Engineer: The target is the HEPN domain-containing protein from Ignatzschineria.

Target sequence: MAVKSIDFLNFAEDLFKSASREIEYRNVVSRSYYSSLHLINSFVLNAPKKQQNLINYLCDTKEHLNEKVDSKTLRSFGLRLEQQRRNRVKADYYLHRHLSSYEAKNALKEAKICRALLEKEEDKNI

Starting minibinder sequence: MTKEEAEKEFRKLLRKLRRAIRKYNRNFNSDDGSKYRKSVSDAMDEIDDFLSTLDYLDITDLYFSSVSDVLDEAVDDSQ

A model of the two together, with the target as the first chain:
Amino acid sequence: MAVKSIDFLNFAEDLFKSASREIEYRNVVSRSYYSSLHLINSFVLNAPKKQQNLINYLCDTKEHLNEKVDSKTLRSFGLRLEQQRRNRVKADYYLHRHLSSYEAKNALKEAKICRALLEKEEDKNI
Amino acid sequence: MTKEEAEKEFRKLLRKLRRAIRKYNRNFNSDDGSKYRKSVSDAMDEIDDFLSTLDYLDITDLYFSSVSDVLDEAVDDSQ
Repeated sequence: MAVKSIDFLNFAEDLFKSASREIEYRNVVSRSYYSSLHLINSFVLNAPKKQQNLINYLCDTKEHLNEKVDSKTLRSFGLRLEQQRRNRVKADYYLHRHLSSYEAKNALKEAKICRALLEKEEDKNI
Repeated sequence: MTKEEAEKEFRKLLRKLRRAIRKYNRNFNSDDGSKYRKSVSDAMDEIDDFLSTLDYLDITDLYFSSVSDVLDEAVDDSQ
């Protein structure tokens, strides 16, 4: 196994520390999103293959059978991932838009919160 | 539009998102659950559309309250 989900977040954080150009901030946003995507995908036992399908699974399923945590918690992860995906779409595809260091800093914050909450849920299952 | 006016509008949109998330969490199991999920997406769309109008104004410091903080508050309140 070459990389883990945390490697995306660590890379994004290191990049942010040295960043000065918009392309670097855009990559911070993008890598932060993929850190959260891979983290949640590995946590969810019945994860669908496509990332939009993962968000829909988390947000739209009434009862998440055979999952490690309750549906309210999974829906919260789904909403967080959706917002991060929206930010990533801007960073990767909307080349004419402006993306600031504040947006990159916020993306890192969102990814760190998401990871901390999931790790807290994993600790409860010990 | 001025920085002050943009800030007020952004805070208004964040309140709309917060309300939409609370309704979604309270009504998830109802027959109308998909309606509430759509309302959350629509509130997020309104924020995205508003921010797109500000790119030419270069007012990147409007993020006094992040969307992440709104998500945290809405989730906590539904406990």

Analyst: All structures and effects discussed here are computed predictions, plausible but not confirmed by measurement.

Engineer: The first candidate is D55T. Binder Asp55, in a loop, rests against target Arg97 and forms a salt bridge with it. What does threonine do?

Analyst: It is predicted to impair binding, so the starting design remains our template. Thr55 makes no lasting target contact, probably because a neutral side chain cannot replace the charge pairing.

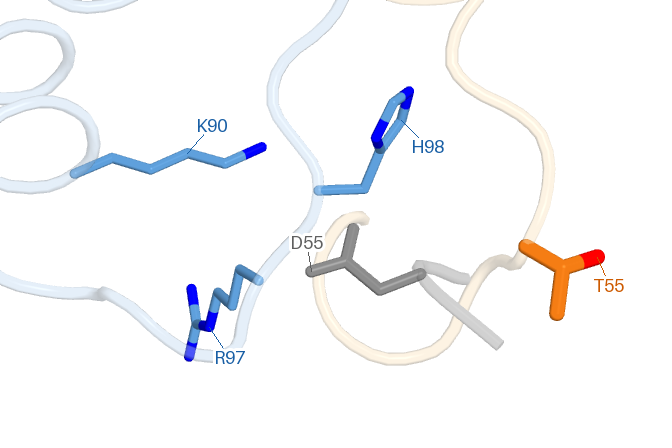
D55T near target Lys90, Arg97 and His98, with the old side chain gray, the new one orange and target residues blue. In every panel, a dashed line is a polar contact in that particular model; some don't hold up in repeat predictions, and the text doesn't count them.

Engineer: What about I21A? Ile21, on the binder's first helix, lies against target Leu79.

Analyst: The modelled interaction gets much weaker. Ala21 no longer reaches the target, and binder Arg37 loses its salt bridge to target Asp60. New hydrogen bonds elsewhere apparently cannot make up for that and the lost hydrophobic packing.

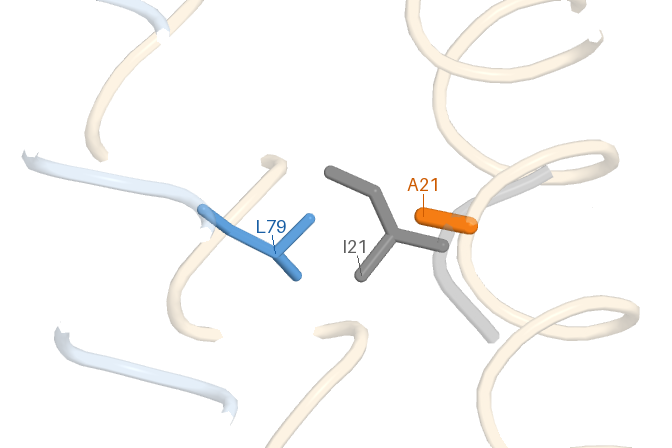
I21A beside target Leu79.

Engineer: Next come F28Q, S30L, M44Q and Q79L together. In the binder's loops, Phe28 contacts target Cys59, Thr61, Lys62 and Arg75, Ser30 grazes target Lys62, and Gln79 grazes target Lys72. Met44, on its second helix, meets target Glu82 and Arg86.

Analyst: This candidate ranks far lower and cannot be placed reliably on the target. With no dependable contacts to inspect, no single substitution can be blamed.

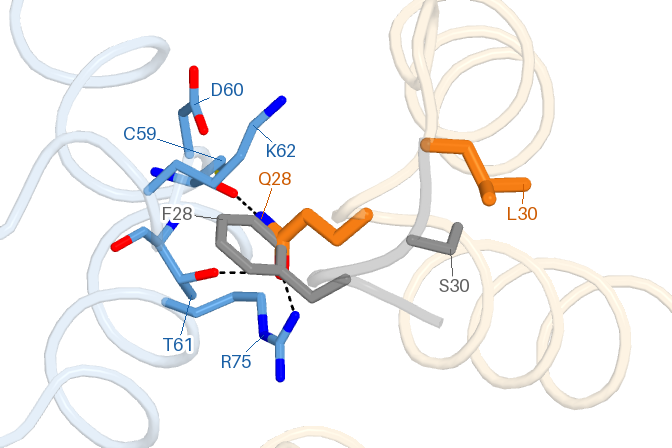
F28Q and S30L with target Cys59, Asp60, Thr61, Lys62 and Arg75.

Engineer: And G33E? Gly33, on the binder's second helix, has no consistent contact with the target.

Analyst: It is predicted to bind more tightly and becomes the template. Glu33 forms a salt bridge with target Arg75 and sits against target Thr61, hydrogen bonding to its side chain and backbone. These gains seem to outweigh the nearby negative charge of target Asp60, which also loses its pairing with binder Arg37.

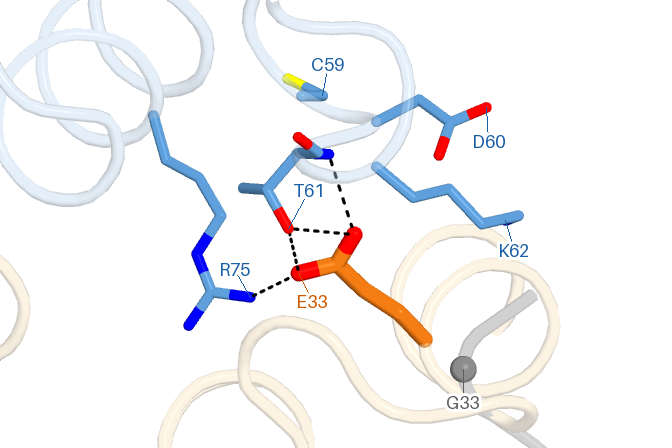
G33E with target Asp60, Thr61 and Arg75.

Engineer: D45K reverses a charge on the same helix, where binder Asp45 forms a salt bridge with target Arg86. How does it fare?

Analyst: The calculation disfavors it. Lys45 still touches target Arg86, but the binder shifts and its Ser41 stops hydrogen bonding to that arginine. Replacing attraction with repulsion is the likely cause.

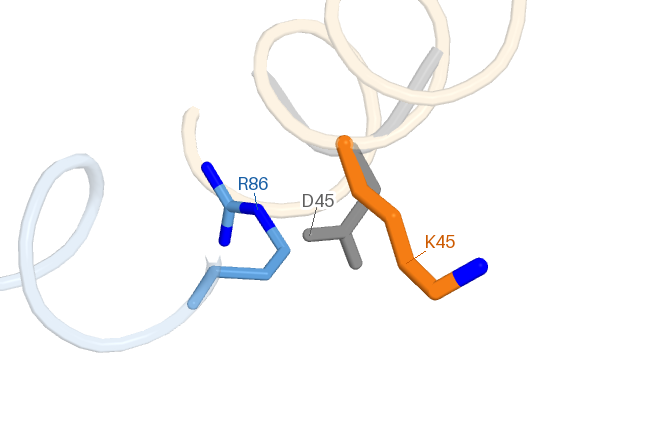
D45K beside target Arg86, with the old binder overlaid on the new pose.

Engineer: Now Y24R, R37I, D45P and D61N. Binder Tyr24, on the first helix, contacts target Cys59, Arg75 and Leu79. Second-helix Arg37 meets target Asn56, Cys59 and Glu82, and Asp45 pairs with target Arg86. Third-helix Asp61 touches target Tyr102.

Analyst: Together they are predicted to impair binding severely. In a shifted pose, Arg24 pairs with target Glu82, Ile37 lies against target Asn56, Cys59 and Asp60, and Asn61 bonds to the backbone of target His98. Pro45 has no partner, and binder Glu33 loses its salt bridge. Proline may also distort the helix, but these effects cannot be separated.

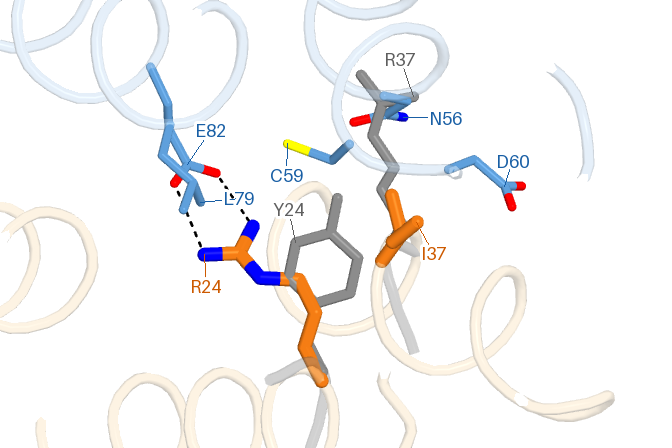
R37I and Y24R with target Asn56, Cys59, Asp60, Leu79 and Glu82, the old binder overlaid on the new pose.

Engineer: What does V67A do? Val67, on the binder's third helix, only brushes target Gln83.

Analyst: It ranks lower. Ala67 loses that touch, which seems too small to explain the result. Valine may also support the binder's own packing.

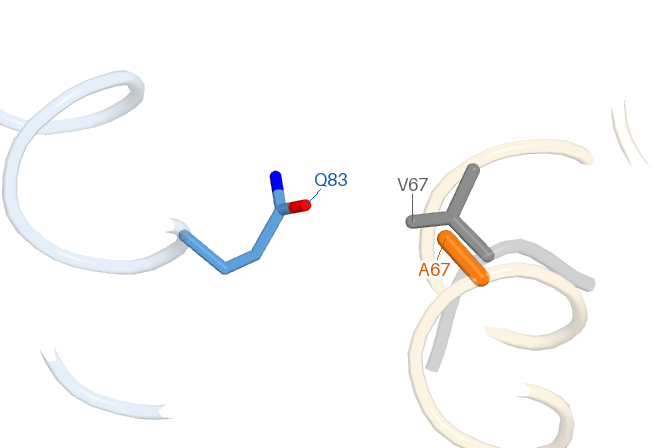
V67A near target Gln83.

Engineer: On that helix, binder Ser65 lies against target Tyr102 and hydrogen bonds to it. What about S65T?

Analyst: Predicted binding is essentially unchanged, and the template keeps serine. Thr65 has no lasting target contact, which suggests that the hydrogen bond is dispensable.

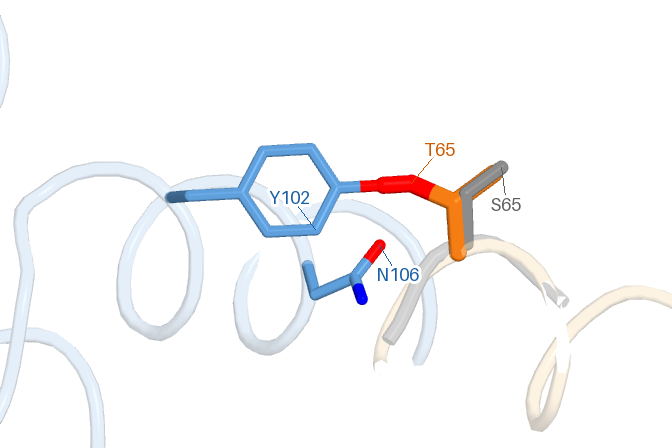
S65T near target Tyr102 and Asn106.

Engineer: Take F28I, S52P, D69E and S78E. Binder Phe28 now rests on target Thr61, Ser71, Lys72 and Arg75, and Ser52 on target Arg97. On the third helix, Asp69 skims target Lys109, and Ser78 skims target Lys72 and Ser76.

Analyst: The set is strongly disfavored by the calculation, and no trustworthy bound arrangement emerges. Pro52 could disrupt the binder's second helix, although nothing isolates its effect.

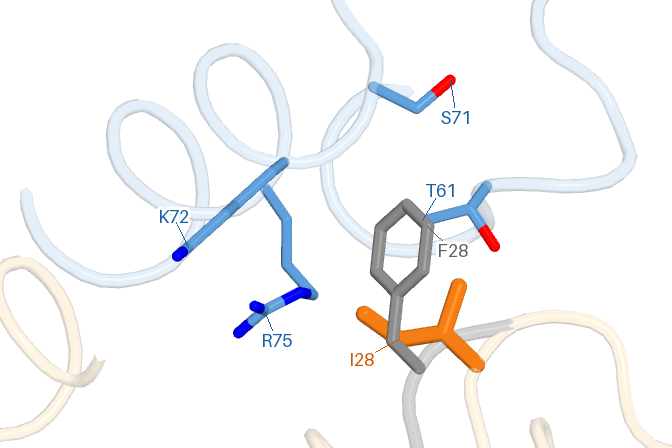
F28I with target Thr61, Ser71, Lys72 and Arg75.

Engineer: How about F28W, D55E, D61I and V75P? Binder Phe28 occupies that same patch, Asp55 engages target Arg97 and His98, Asp61 touches target Tyr102, and third-helix Val75 touches target Ser76.

Analyst: This candidate is predicted to bind more weakly. Trp28 and Glu55 keep the old partners, and Glu55 adds a salt bridge to target Lys90, but Ile61 and Pro75 lose contact. Those losses, or proline within a helix, could be responsible.

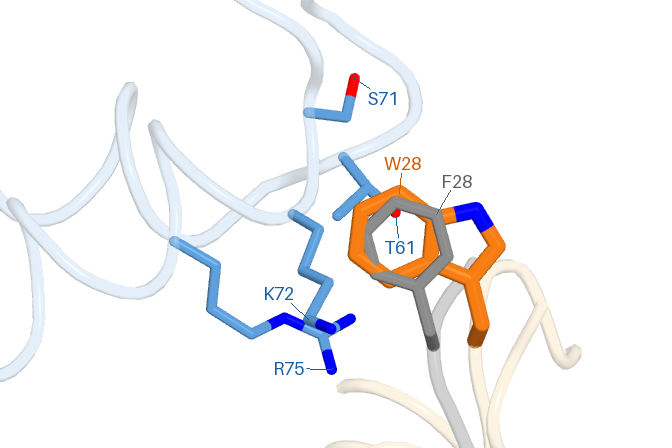
F28W with target Thr61, Ser71, Lys72 and Arg75.

Engineer: Next are N29Q, D55S, L71Q and D72E. Binder loop residue Asn29 hydrogen bonds to target Thr61, and Asp55 holds target Arg97 and His98. On the third helix, Leu71 meets target Gln83, and Asp72 pairs with target Arg80 while lying near target Glu110.

Analyst: It ranks far below the template, and its placement is too uncertain to assign contacts. Removing both an acidic and a hydrophobic side chain may contribute.

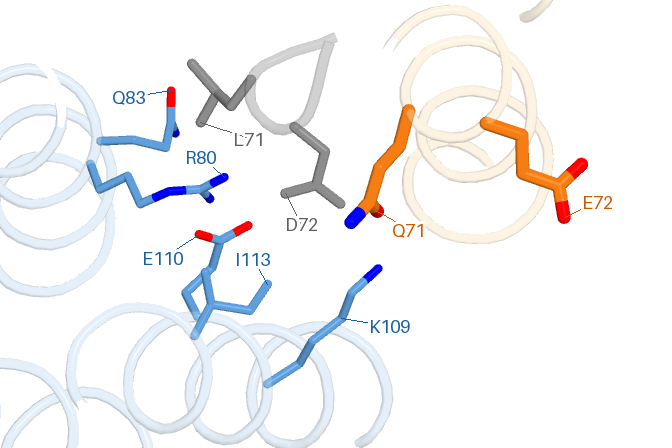
L71Q and D72E, overlaid on the earlier pose, with target Arg80, Gln83 and Glu110.

Engineer: S65K again replaces the binder serine that bonds to target Tyr102. What happens with lysine?

Analyst: The modelled interaction gets weaker. Lys65 finds no partner, and binder Asn29 and Glu33 lose backbone-mediated hydrogen bonds with target Thr61. Since threonine gives up target Tyr102 without penalty, lysine's length or charge, perhaps near target Lys109, is the likelier problem.

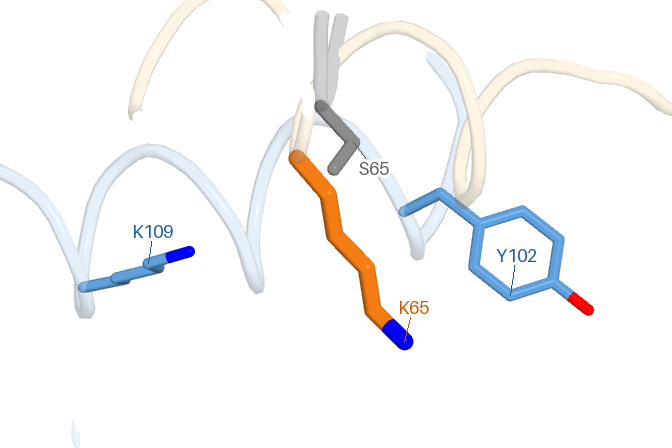
S65K near target Tyr102 and Lys109.

Engineer: And R37M? Binder Arg37 hydrogen bonds to target Asn56, touches Cys59 and forms a salt bridge with Glu82.

Analyst: It ranks about level, so arginine stays. Met37 settles against target Cys59 and Leu79, and this hydrophobic packing may offset the lost polar contacts.

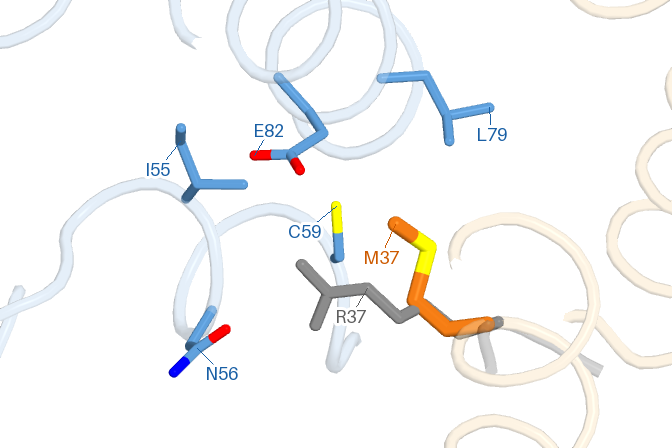
R37M among target Ile55, Asn56, Cys59, Leu79 and Glu82.

Engineer: Consider F28W, D48S, V67P and D72E. Binder Phe28 covers the patch around target Thr61 and Arg75, second-helix Asp48 pairs with target Arg86, Val67 brushes target Gln83, and Asp72 pairs with target Arg80.

Analyst: The combination is predicted to impair binding. The binder moves, with Trp28 hydrogen bonding to target Thr61, Ser48 to target Glu103, and Pro67 meeting target Gln83, Asn106 and Glu110. Binder positions 48 and 72 lose their salt bridges and Tyr24 its hydrogen bonds, which plausibly outweighs the gains.

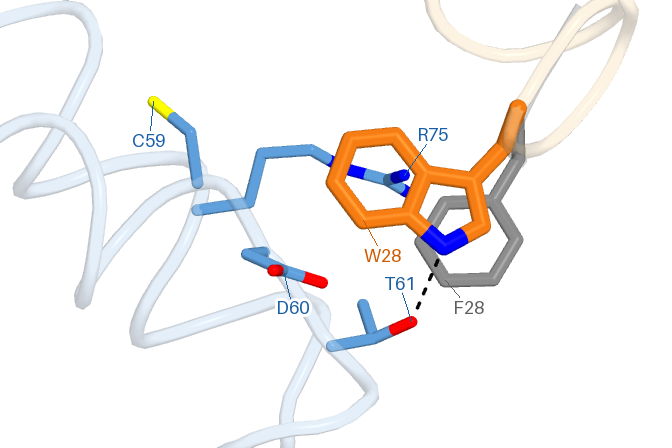
F28W with target Cys59, Asp60, Thr61 and Arg75, the old binder overlaid on the new pose.

Engineer: What about D45R, at the binder aspartate paired with target Arg86?

Analyst: It is predicted to bind more weakly. Arg45 lies against target Arg86 without a salt bridge, the pose shifts, and binder Ser41 again loses its bonds there. The parallel with lysine suggests that positive charge is the trouble.

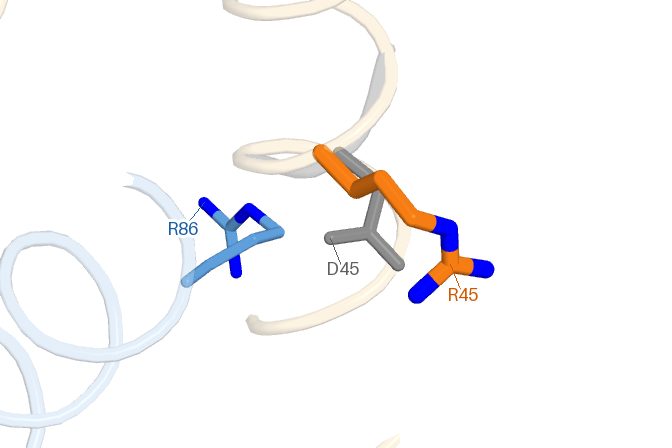
D45R beside target Arg86, with the old binder overlaid on the new pose.

Engineer: V67E puts an acid where binder Val67 lightly touches target Gln83. How does it compare?

Analyst: It ranks far lower. Glu67 does lie against target Gln83, so the contacts don't explain the drop. Taken with alanine, it hints that this site needs nonpolar bulk.

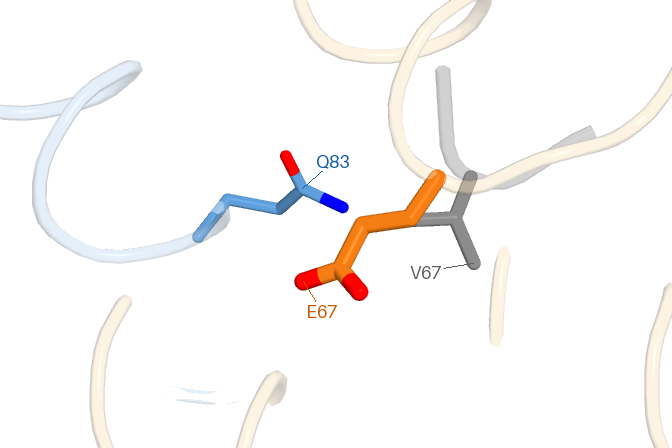
V67E beside target Gln83.

Engineer: Now F28P, M44Q, L71I and V75I. Binder Phe28 contacts target Thr61, Ser71, Lys72 and Arg75. Met44 meets target Glu82 and Arg86, Leu71 meets target Gln83, and Val75 meets target Ser76.

Analyst: The modelled interaction gets stronger, and all four enter the template. Pro28 keeps only target Arg75. Gln44 hydrogen bonds to target Gln83 while resting on Arg86, Ile71 still meets target Gln83, and Ile75 spreads over target Ser76, Leu79 and Arg80. Binder Ser68 also gains a bond to target Asn106. Added hydrogen bonding and broader packing may help, and loops often accept proline more readily than helices, but no substitution earns the credit alone.

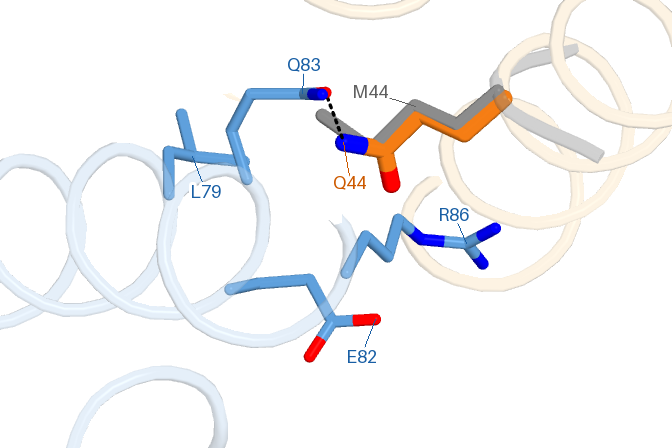
M44Q with target Leu79, Glu82, Gln83 and Arg86.

Engineer: What of A6Q? Ala6, on the binder's first helix, makes no regular target contact.

Analyst: It is favored by the calculation and carried forward. Gln6 makes no contact either. Elsewhere, binder Tyr56 meets target His98, Phe64 bonds through its backbone to target Asn106, and Ser68 bonds to target Glu110, while Asp55 releases target Arg97 and His98. The effect appears indirect, and its cause is unclear.

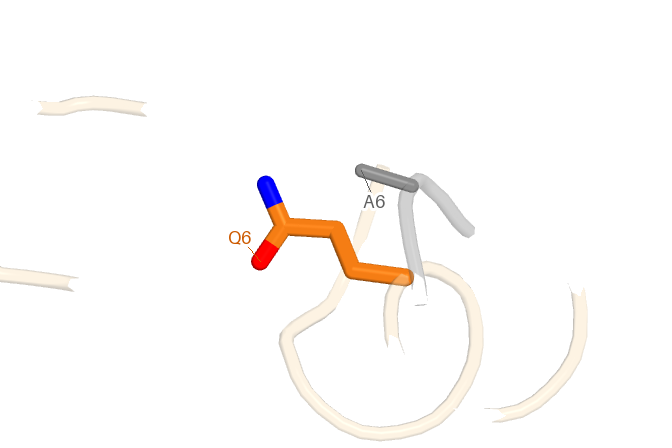
A6Q, with no target residue close enough to draw.

Engineer: And F64Y? Besides that backbone bond, Phe64 on the binder's third helix lies against target Tyr102, Glu103 and Asn106.

Analyst: It ranks lower. Tyr64 gains a hydrogen bond to target Glu103 but loses contact with target Tyr102, suggesting that the aromatic packing is worth more.

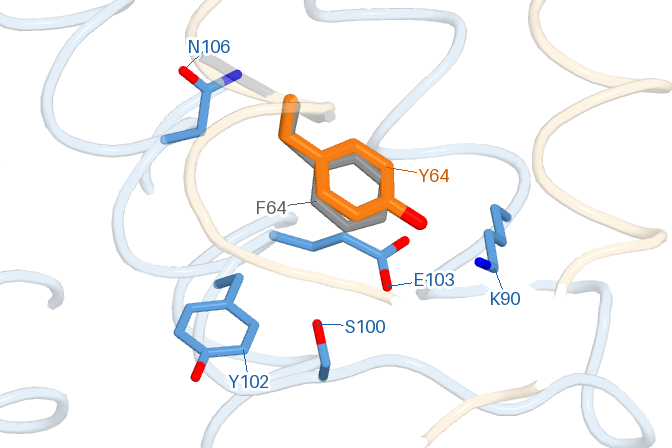
F64Y with target Tyr102, Glu103 and Asn106.

Engineer: Which design is best overall?

Analyst: The one carrying A6Q, F28P, G33E, M44Q, L71I and V75I. It is predicted to bind far more tightly than the start, with a confidently modelled interface.

Its sequence is: MTKEEQEKEFRKLLRKLRRAIRKYNRNPNSDDESKYRKSVSDAQDEIDDFLSTLDYLDITDLYFSSVSDVIDEAIDDSQ

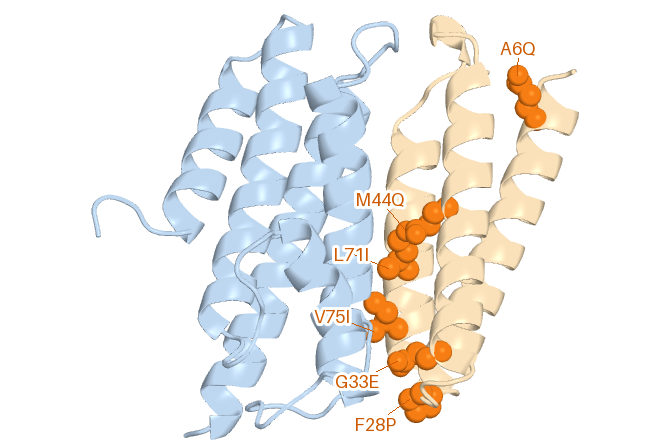
The final complex, with the target pale blue, the binder pale orange and side chains that differ from the start as orange spheres.

Engineer: So what does this target want from a binder?

Analyst: The predictions favor acids facing its basic residues: binder Asp45 and Asp48 at target Arg86, Asp61 at target Lys105, Asp69 at target Lys109, and Asp72 at target Arg80. They also favor hydrogen-bonding side chains, most clearly binder Glu33 at target Thr61. Binder Ser41 and Gln44 play that role around target Arg86 and Gln83, as does Ser68 at target Asn106 and Glu110.

For packing, they favor bulky, largely nonpolar residues around target Leu79, namely binder Ile21, Tyr24 and Ile75, along with binder Phe64 against target Tyr102 and valine at binder position 67. The support for Pro28, Gln44, Ile71 and Ile75 applies only to the group. Binder position 37 accepts arginine or methionine, and 65 accepts serine or threonine.

The predictions disfavor positive charge at binder positions 45 and 65, alanine at 21 or 67, glutamate at 67 and tyrosine at 64. Every candidate that puts proline in a helix also ranks lower, though always alongside other substitutions.